# Fitting a nanobody to a bacterial acetyltransferase

The target was an acetyltransferase from Enterobacteriaceae, or possibly one domain of it. The site spanned several largely hydrophobic strands and their adjoining loops, with charged residues alongside.

Target sequence: MRHPGSHRRYYRDDVQLGPQVNIYTVSHPINPGHRSTGIEYVQPVTIGDRVWIGGKSVVLPGVKIGNDVVIAAGSVVTRDIPDRVIAGGVPARVLKHIQ

Starting nanobody: QVQLQESGGGLVQAGGSLRLSCAASGSIFNPLEMGWYRQAPGKEREFVAGIYLGVMTKYADSVKGRFTISRDNAKNTVYLQMNSLKPEDTAVYYCAVELLRVLGGTGEMIPEDDYWGQGTQVTVSS

Modelled complex:
């Protein structure tokens, strides 16, 4: 795995990642001409306070995860996750709003 | 089918403590929520505390700092330690479990049935 996003991740102190969680911050253009030039897009991932991401989950570039969130193990997070939810699946969906 | 059995309720003086237990029979695999709710006479049932996917705990504002939810990882048992009890905590306390189903082939996740216990009375005298 390339280490393309190490400088584009913004974590808070209360974030817990399970084993084998992959957070990607780099994507390639869909346009074939741009891909042939080696252009990469950096899209930071942000993760709020009190977040747990279950093992073997994948977080795609540009995703913003809110506060007080649990991501079930084995999820693929393709979109922003609002505050105070439990989310999961492939692709990840809100499963429950919490108090 | 999951069946829930609460225990540990009773009468206690204000400032006292109780520990509620909820034992689940049947298969609990991958619970979305294991938690406690309460209902005082004439009031709506309200959330007290919950454990989500086994890792995150949440509390109603009215009980933060006084109540602690926990579970026995080896058993399908969840606990509510209630300290510094107040007369306002008087209610029937219900254990609740919501399960999560993972669909084979796709990895889609679906919240599944809620299960509720019969409740245990907690009465806090002034």

Numbering runs sequentially along each chain, not by an antibody scheme. However plausible they look, the structures and binding effects described here were predicted, not measured.

In the starting model, the nanobody's second binding loop, CDR2, covered the target's Val70 and Ile86. CDR1 and CDR3 converged on the target's Leu95 and Lys96. At each step, a script made one or more replacements in the running best, the most favorable design up to that point.

## The hydrophobic strands and the target's Lys96

Step 1 combined L53I in CDR2 with E98A in CDR3, and computed binding went down. The binder's Leu53 had rested on the target's Val70, Ala72 and Ile86, while Glu98 formed a salt bridge with the target's Lys96. Isoleucine branches closer to the backbone and alanine has no charge, so either shape or lost attraction could have been responsible.

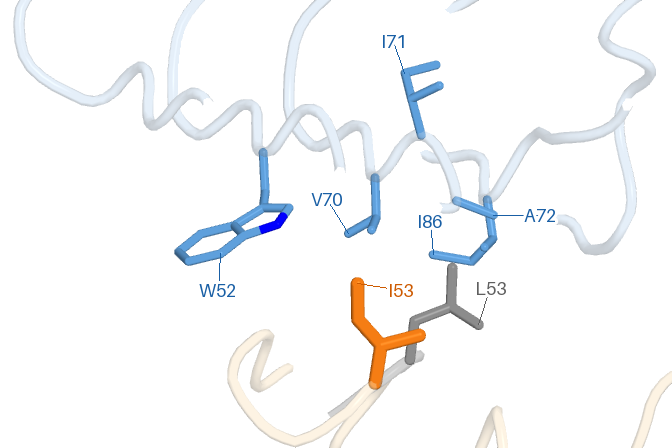
L53I laid onto the earlier pose near the target's Val70, Ala72 and Ile86, with the old side chain gray, the new one orange and target residues blue. Each close-up shows one of several predicted models, with close polar atoms joined by dashes; only those that persist from model to model count as bonds in the text.

Step 2, E33D in CDR1 with Y52W in CDR2, was predicted to weaken binding. The binder's Glu33 had also paired with the target's Lys96, and Tyr52 lay against the target's Ile86, Lys96 and Ile98. Aspartate may have been too short, or tryptophan too bulky. The starting design remained the running best.

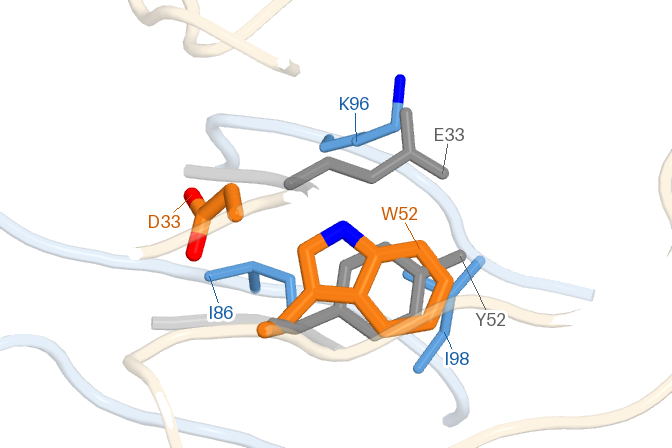
Y52W and E33D overlaid on the earlier pose, with the target's Ile86, Lys96 and Ile98.

## The loops around the target's Asp68 and Val90

Step 3 made K58R in CDR2 and L103P, I110F and D114Q in CDR3, and came out ahead in the prediction. Arg58 kept lysine's salt bridge to the target's Asp68 and added a hydrogen bond to the backbone of the target's Gln99, despite sitting near the target's like-charged Arg84. Phe110 grazed the target's Arg93 and Leu95, while binder positions 103 and 114 still made no lasting contact. Arginine's broad hydrogen-bonding group plausibly helped, but its effect was not isolated. All four replacements were carried forward.

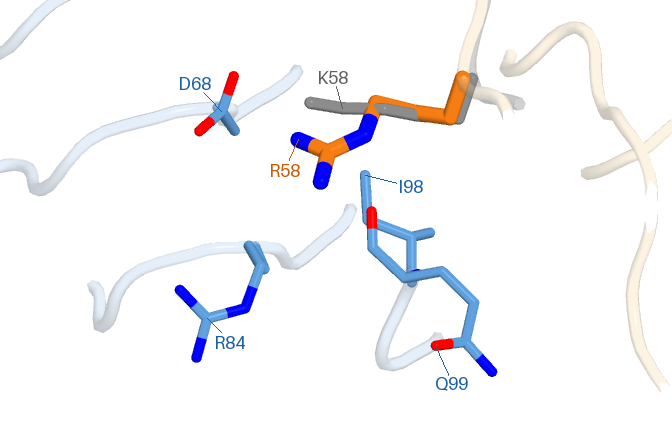
K58R among the target's Asp68, Arg84, Ile98 and Gln99.

Step 4 paired R58K with G107Y in CDR3, and computed binding went down sharply. The binder's Gly107 had shared a backbone hydrogen bond with the target's Val90, a close approach that may leave no room for a ring. Returning to lysine could also have cost the bond to the target's Gln99.

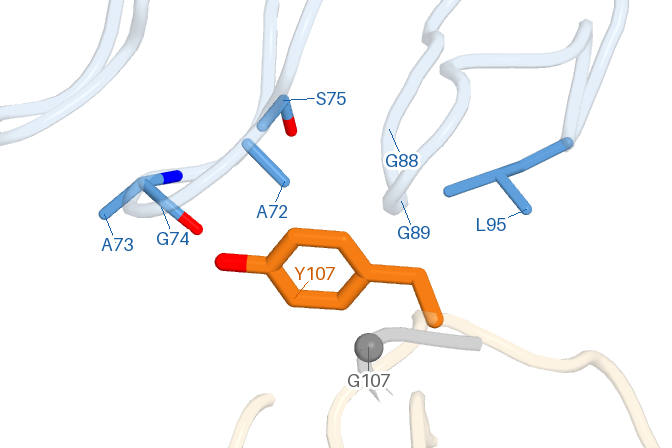
G107Y placed on the earlier pose near the target's Ala72, Gly88, Gly89 and Leu95.

## CDR1, CDR2 and the target's Ile86

In step 5, L53V alone was predicted to weaken binding greatly. Valine is hydrophobic like leucine, but shorter and branched at its first side-chain carbon. It probably could not fill the space over the target's Val70, Ala72 and Ile86, although the variant gave no reliable bound structure to confirm this.

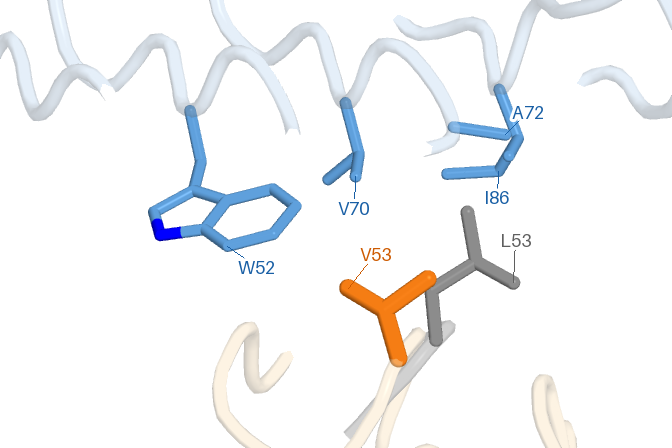
L53V on the earlier pose, beside the target's Trp52, Val70, Ala72 and Ile86.

Step 6, L32F in CDR1, came out far behind in the prediction. The binder's Leu32 had nestled against the target's Ile86, Leu95 and Lys96. Phenylalanine preserved the oily character, which suggests that the size or flat shape of its ring was the problem.

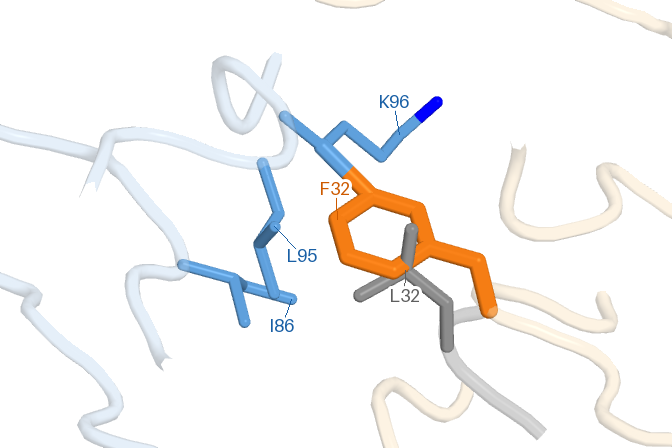
L32F next to the target's Ile86, Leu95 and Lys96.

With F29S, also in CDR1, computed binding went up in step 7. Neither phenylalanine nor serine touched the target consistently, so the contacts did not explain the gain. A small polar residue may have changed how the loop settled. Ser29 joined the running best.

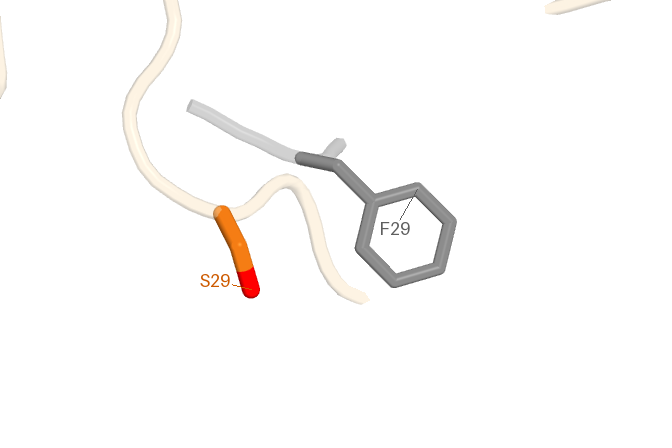
F29S, with no target residue close enough to be drawn.

Step 8 brought together L32Y, L53V, L100T and G107L, and was predicted to weaken binding severely. It repeated the valine from step 5 and placed another ring at binder position 32. In CDR3, it also shortened Leu100, which had leaned on the target's Leu95, and added bulk at Gly107. Any of these could have contributed.

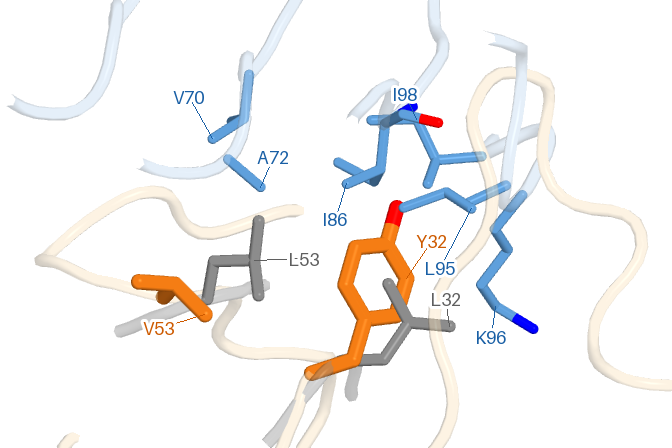
L32Y and L53V superimposed on the earlier pose, near the target's Val70, Ile86, Leu95 and Lys96.

## CDR3 and the charged contacts

After R58N, E98R, T106L and P111E in step 9, computed binding fell steeply. Asparagine removed the charge that had paired with the target's Asp68, and Arg98 put a positive charge where glutamate had attracted the target's Lys96. In CDR3, Thr106 had only brushed the target's Val90, whereas Pro111 had sat on the target's Leu95, an unlikely partner for glutamate.

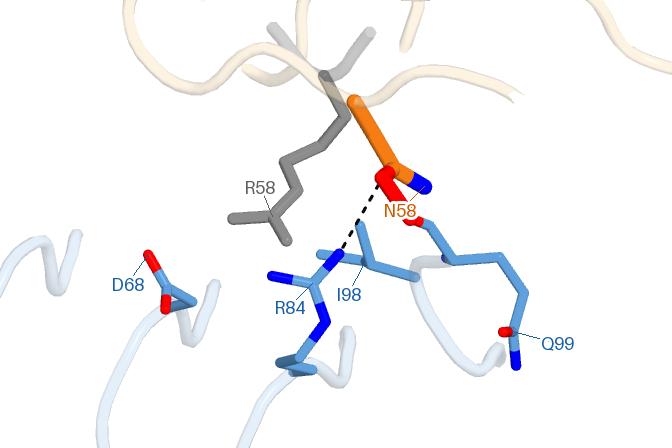
R58N with the target's Asp68, Arg84, Ile98 and Gln99.

Step 10, E98G with L100E, finished far behind the running best in the prediction. Glycine gave up a salt bridge to the target's Lys96, and a nearby glutamate apparently did not compensate. That glutamate also replaced a hydrophobic contact with the target's Leu95, and burying an unpaired charge is generally costly.

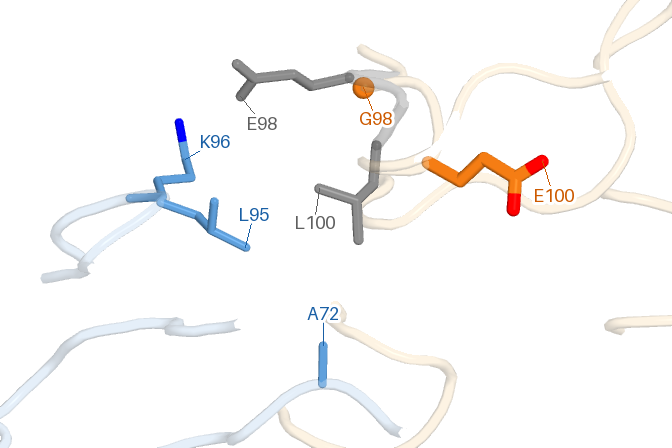
L100E and E98G laid onto the earlier pose, by the target's Ala72, Leu95 and Lys96.

In step 11, P31I, R58K, V102I and F110T sent computed binding a long way down. The binder's Pro31 and Val102 had made no persistent contact, though they may have shaped CDR1 and CDR3. The other replacements removed the arginine that reached the target's Gln99 and the ring that skimmed its Arg93 and Leu95. As in step 4, lysine's effect could not be separated from the rest.

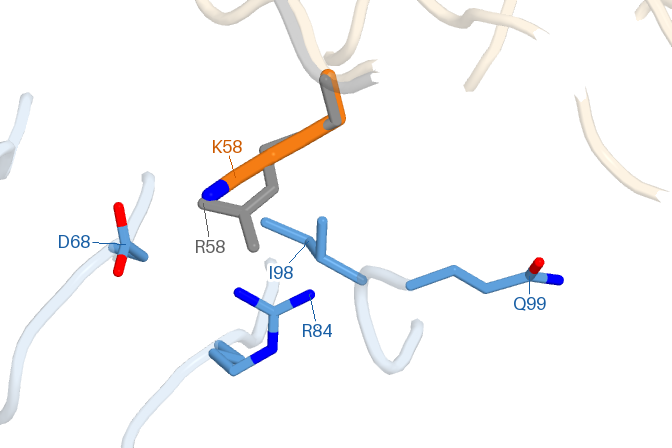
R58K beside the target's Asp68, Arg84, Ile98 and Gln99.

Step 12 made only F110L, which was predicted to weaken binding markedly. The light touch of the binder's Phe110 on the target's Arg93 and Leu95 did not account for so large a loss. The ring may instead have supported the conformation of CDR3.

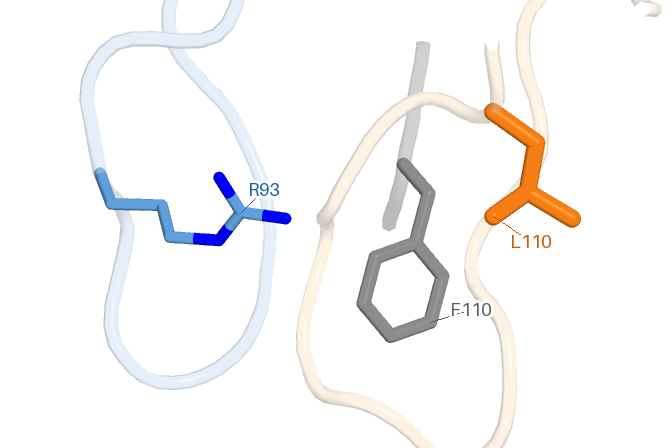
F110L overlaid on the earlier pose near the target's Arg93.

Step 13 combined L32E with G107I and came out far behind in the prediction. The binder's Leu32 had contacted the target's Ile86 and Lys96. Glutamate might suit that lysine, but would be a poor neighbor for the hydrophobic Ile86. Meanwhile, a branched side chain at binder position 107 may have obstructed the backbone's approach to the target's Val90.

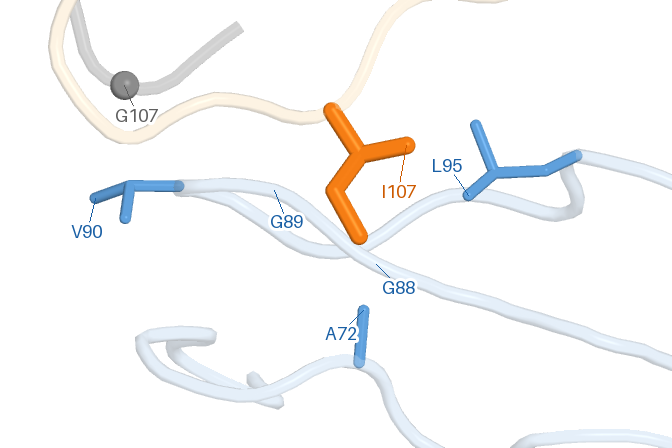
G107I on the earlier pose, near the target's Gly88, Gly89, Val90 and Leu95.

Step 14 combined E98Q with G104P, both in CDR3, and was predicted to strengthen binding. Gln98 exchanged the salt bridge with the target's Lys96 for a hydrogen bond, while the binder's Glu33 still supplied a negative partner. Position 104 had no stable contact before or after, though proline may have stiffened the loop. Either replacement could have produced the gain, and both entered the running best.

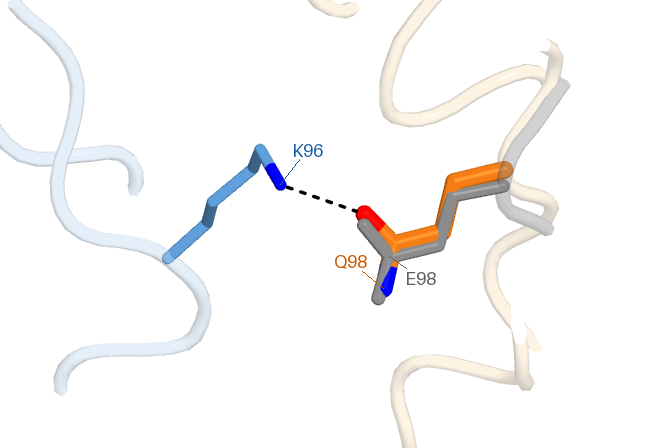
E98Q beside the target's Lys96.

Step 15 introduced Y59F in CDR2 and P111D in CDR3, and computed binding went down heavily. The binder's Tyr59 had no regular contact with the target, but Pro111 lay against the target's Leu95. Trading that rigid, nonpolar ring for a charge seems the likelier cause, although neither replacement was tried alone.

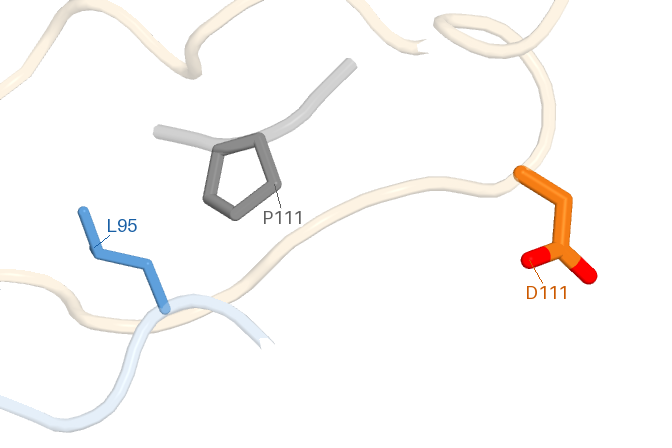
P111D placed on the earlier pose next to the target's Leu95.

## Across the face from the target's Val70 to Lys96

With L32R, R58G, Q98L and T106H, step 16 landed far behind in the prediction. Arg32 brought positive charge to a position beside the target's Lys96, and leucine could not make Gln98's hydrogen bond to that lysine. Gly58 had no side chain to offer the target's Asp68, while His106 altered a marginal contact with its Val90. Several losses may have added up.

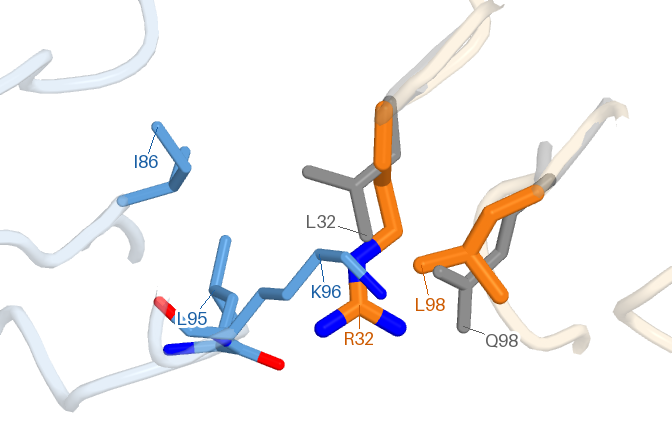
L32R and Q98L superimposed on the earlier pose, with the target's Ile86, Leu95 and Lys96.

Step 17, comprising Y52T, L53F, V55T and G107A, was predicted to weaken binding substantially. The binder lost Tyr52's broad ring, gained bulk at position 53 and acquired a hydroxyl where Val55 had met the target's Trp52 and Val70. This probably spoiled CDR2's hydrophobic fit, leaving it unclear whether position 107 could accept a methyl group.

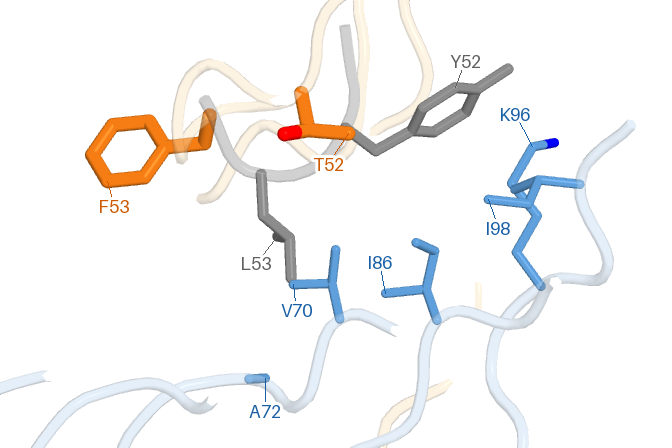
L53F and Y52T on the earlier pose, near the target's Val70, Ala72, Ile86 and Ile98.

E33T, Y52V, Y59E and L100Y drove computed binding far down in step 18. With glutamine now at binder position 98, replacing Glu33 removed the remaining salt bridge to the target's Lys96. Val52 offered less surface to the target's Ile86 and Ile98, and Tyr100 may have crowded its Leu95. Glu59 added charge at a position without a steady partner.

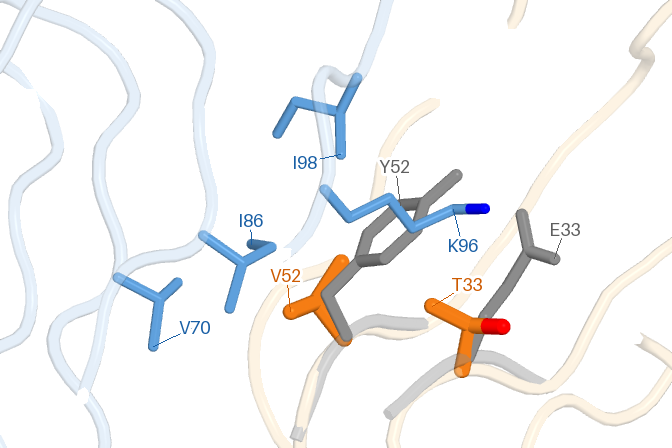
Y52V and E33T laid onto the earlier pose, by the target's Val70, Ile86, Lys96 and Ile98.

Step 19 made L32F, Y52W, L53H and V55P, and trailed far behind in the prediction. All four binder positions had helped cover the surface formed by the target's Trp52, Val70 and Ile86. L32F had already fared badly alone, and a larger tryptophan, a polar histidine and a backbone-restricting proline may each have disturbed the fit further.

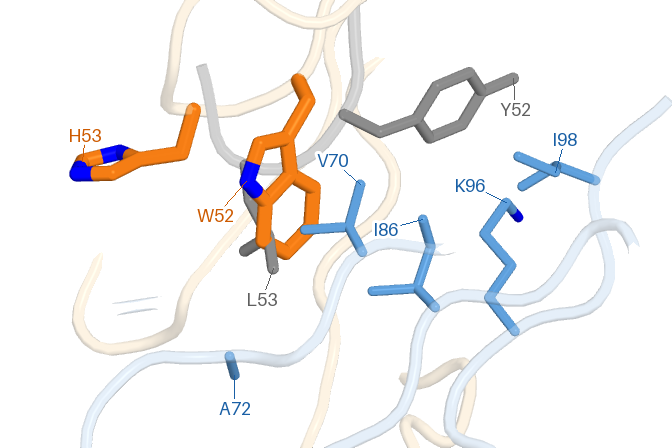
Y52W and L53H overlaid on the earlier pose, with the target's Val70, Ala72, Ile86 and Lys96.

## What this target wants from a binder

The best design overall came from step 14 and carried F29S, K58R, E98Q, L103P, G104P, I110F and D114Q. Its computed binding was far above that of the start, with moderate confidence in the modelled interface.

Final nanobody: QVQLQESGGGLVQAGGSLRLSCAASGSISNPLEMGWYRQAPGKEREFVAGIYLGVMTRYADSVKGRFTISRDNAKNTVYLQMNSLKPEDTAVYYCAVQLLRVPPGTGEMFPEDQYWGQGTQVTVSS

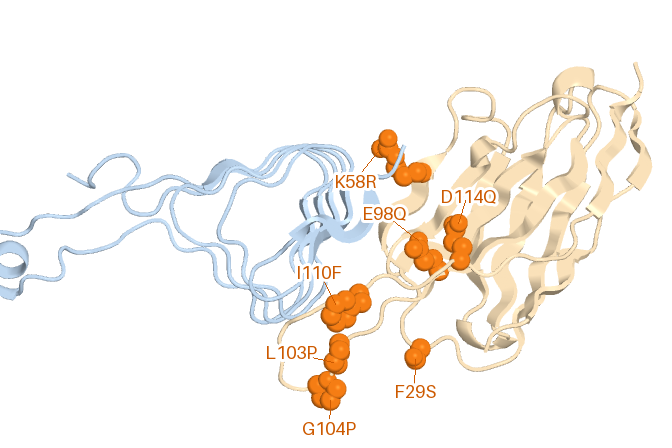
The whole final complex, with the target pale blue, the binder pale orange and side chains that differ from the start as orange spheres.

The predictions favored a closely fitted hydrophobic center: leucines at binder positions 32 and 53, supported by Tyr52, Val55 and Met56, over the target's Val70 and Ile86 region. Even the hydrophobic replacements L32F and L53V were costly. The binder's Leu100, Met109 and Pro111 covered the target's Leu95, though neither methionine was ever varied.

Around that center, the favored design met the target's Lys96 with an acidic Glu33 and a hydrogen-bonding Gln98, and reached the target's Asp68 and Gln99 with Arg58. Its Gly107 allowed a close backbone contact with the target's Val90. These preferences are less certain because they came from combined replacements. Single replacements supported the binder's Ser29 and Phe110, despite their having little or no target contact.

The predictions argued against reshaping the central leucines, adding bulk at binder position 107, placing acids against the target's Leu95, or depriving its Lys96 and Asp68 of complementary partners.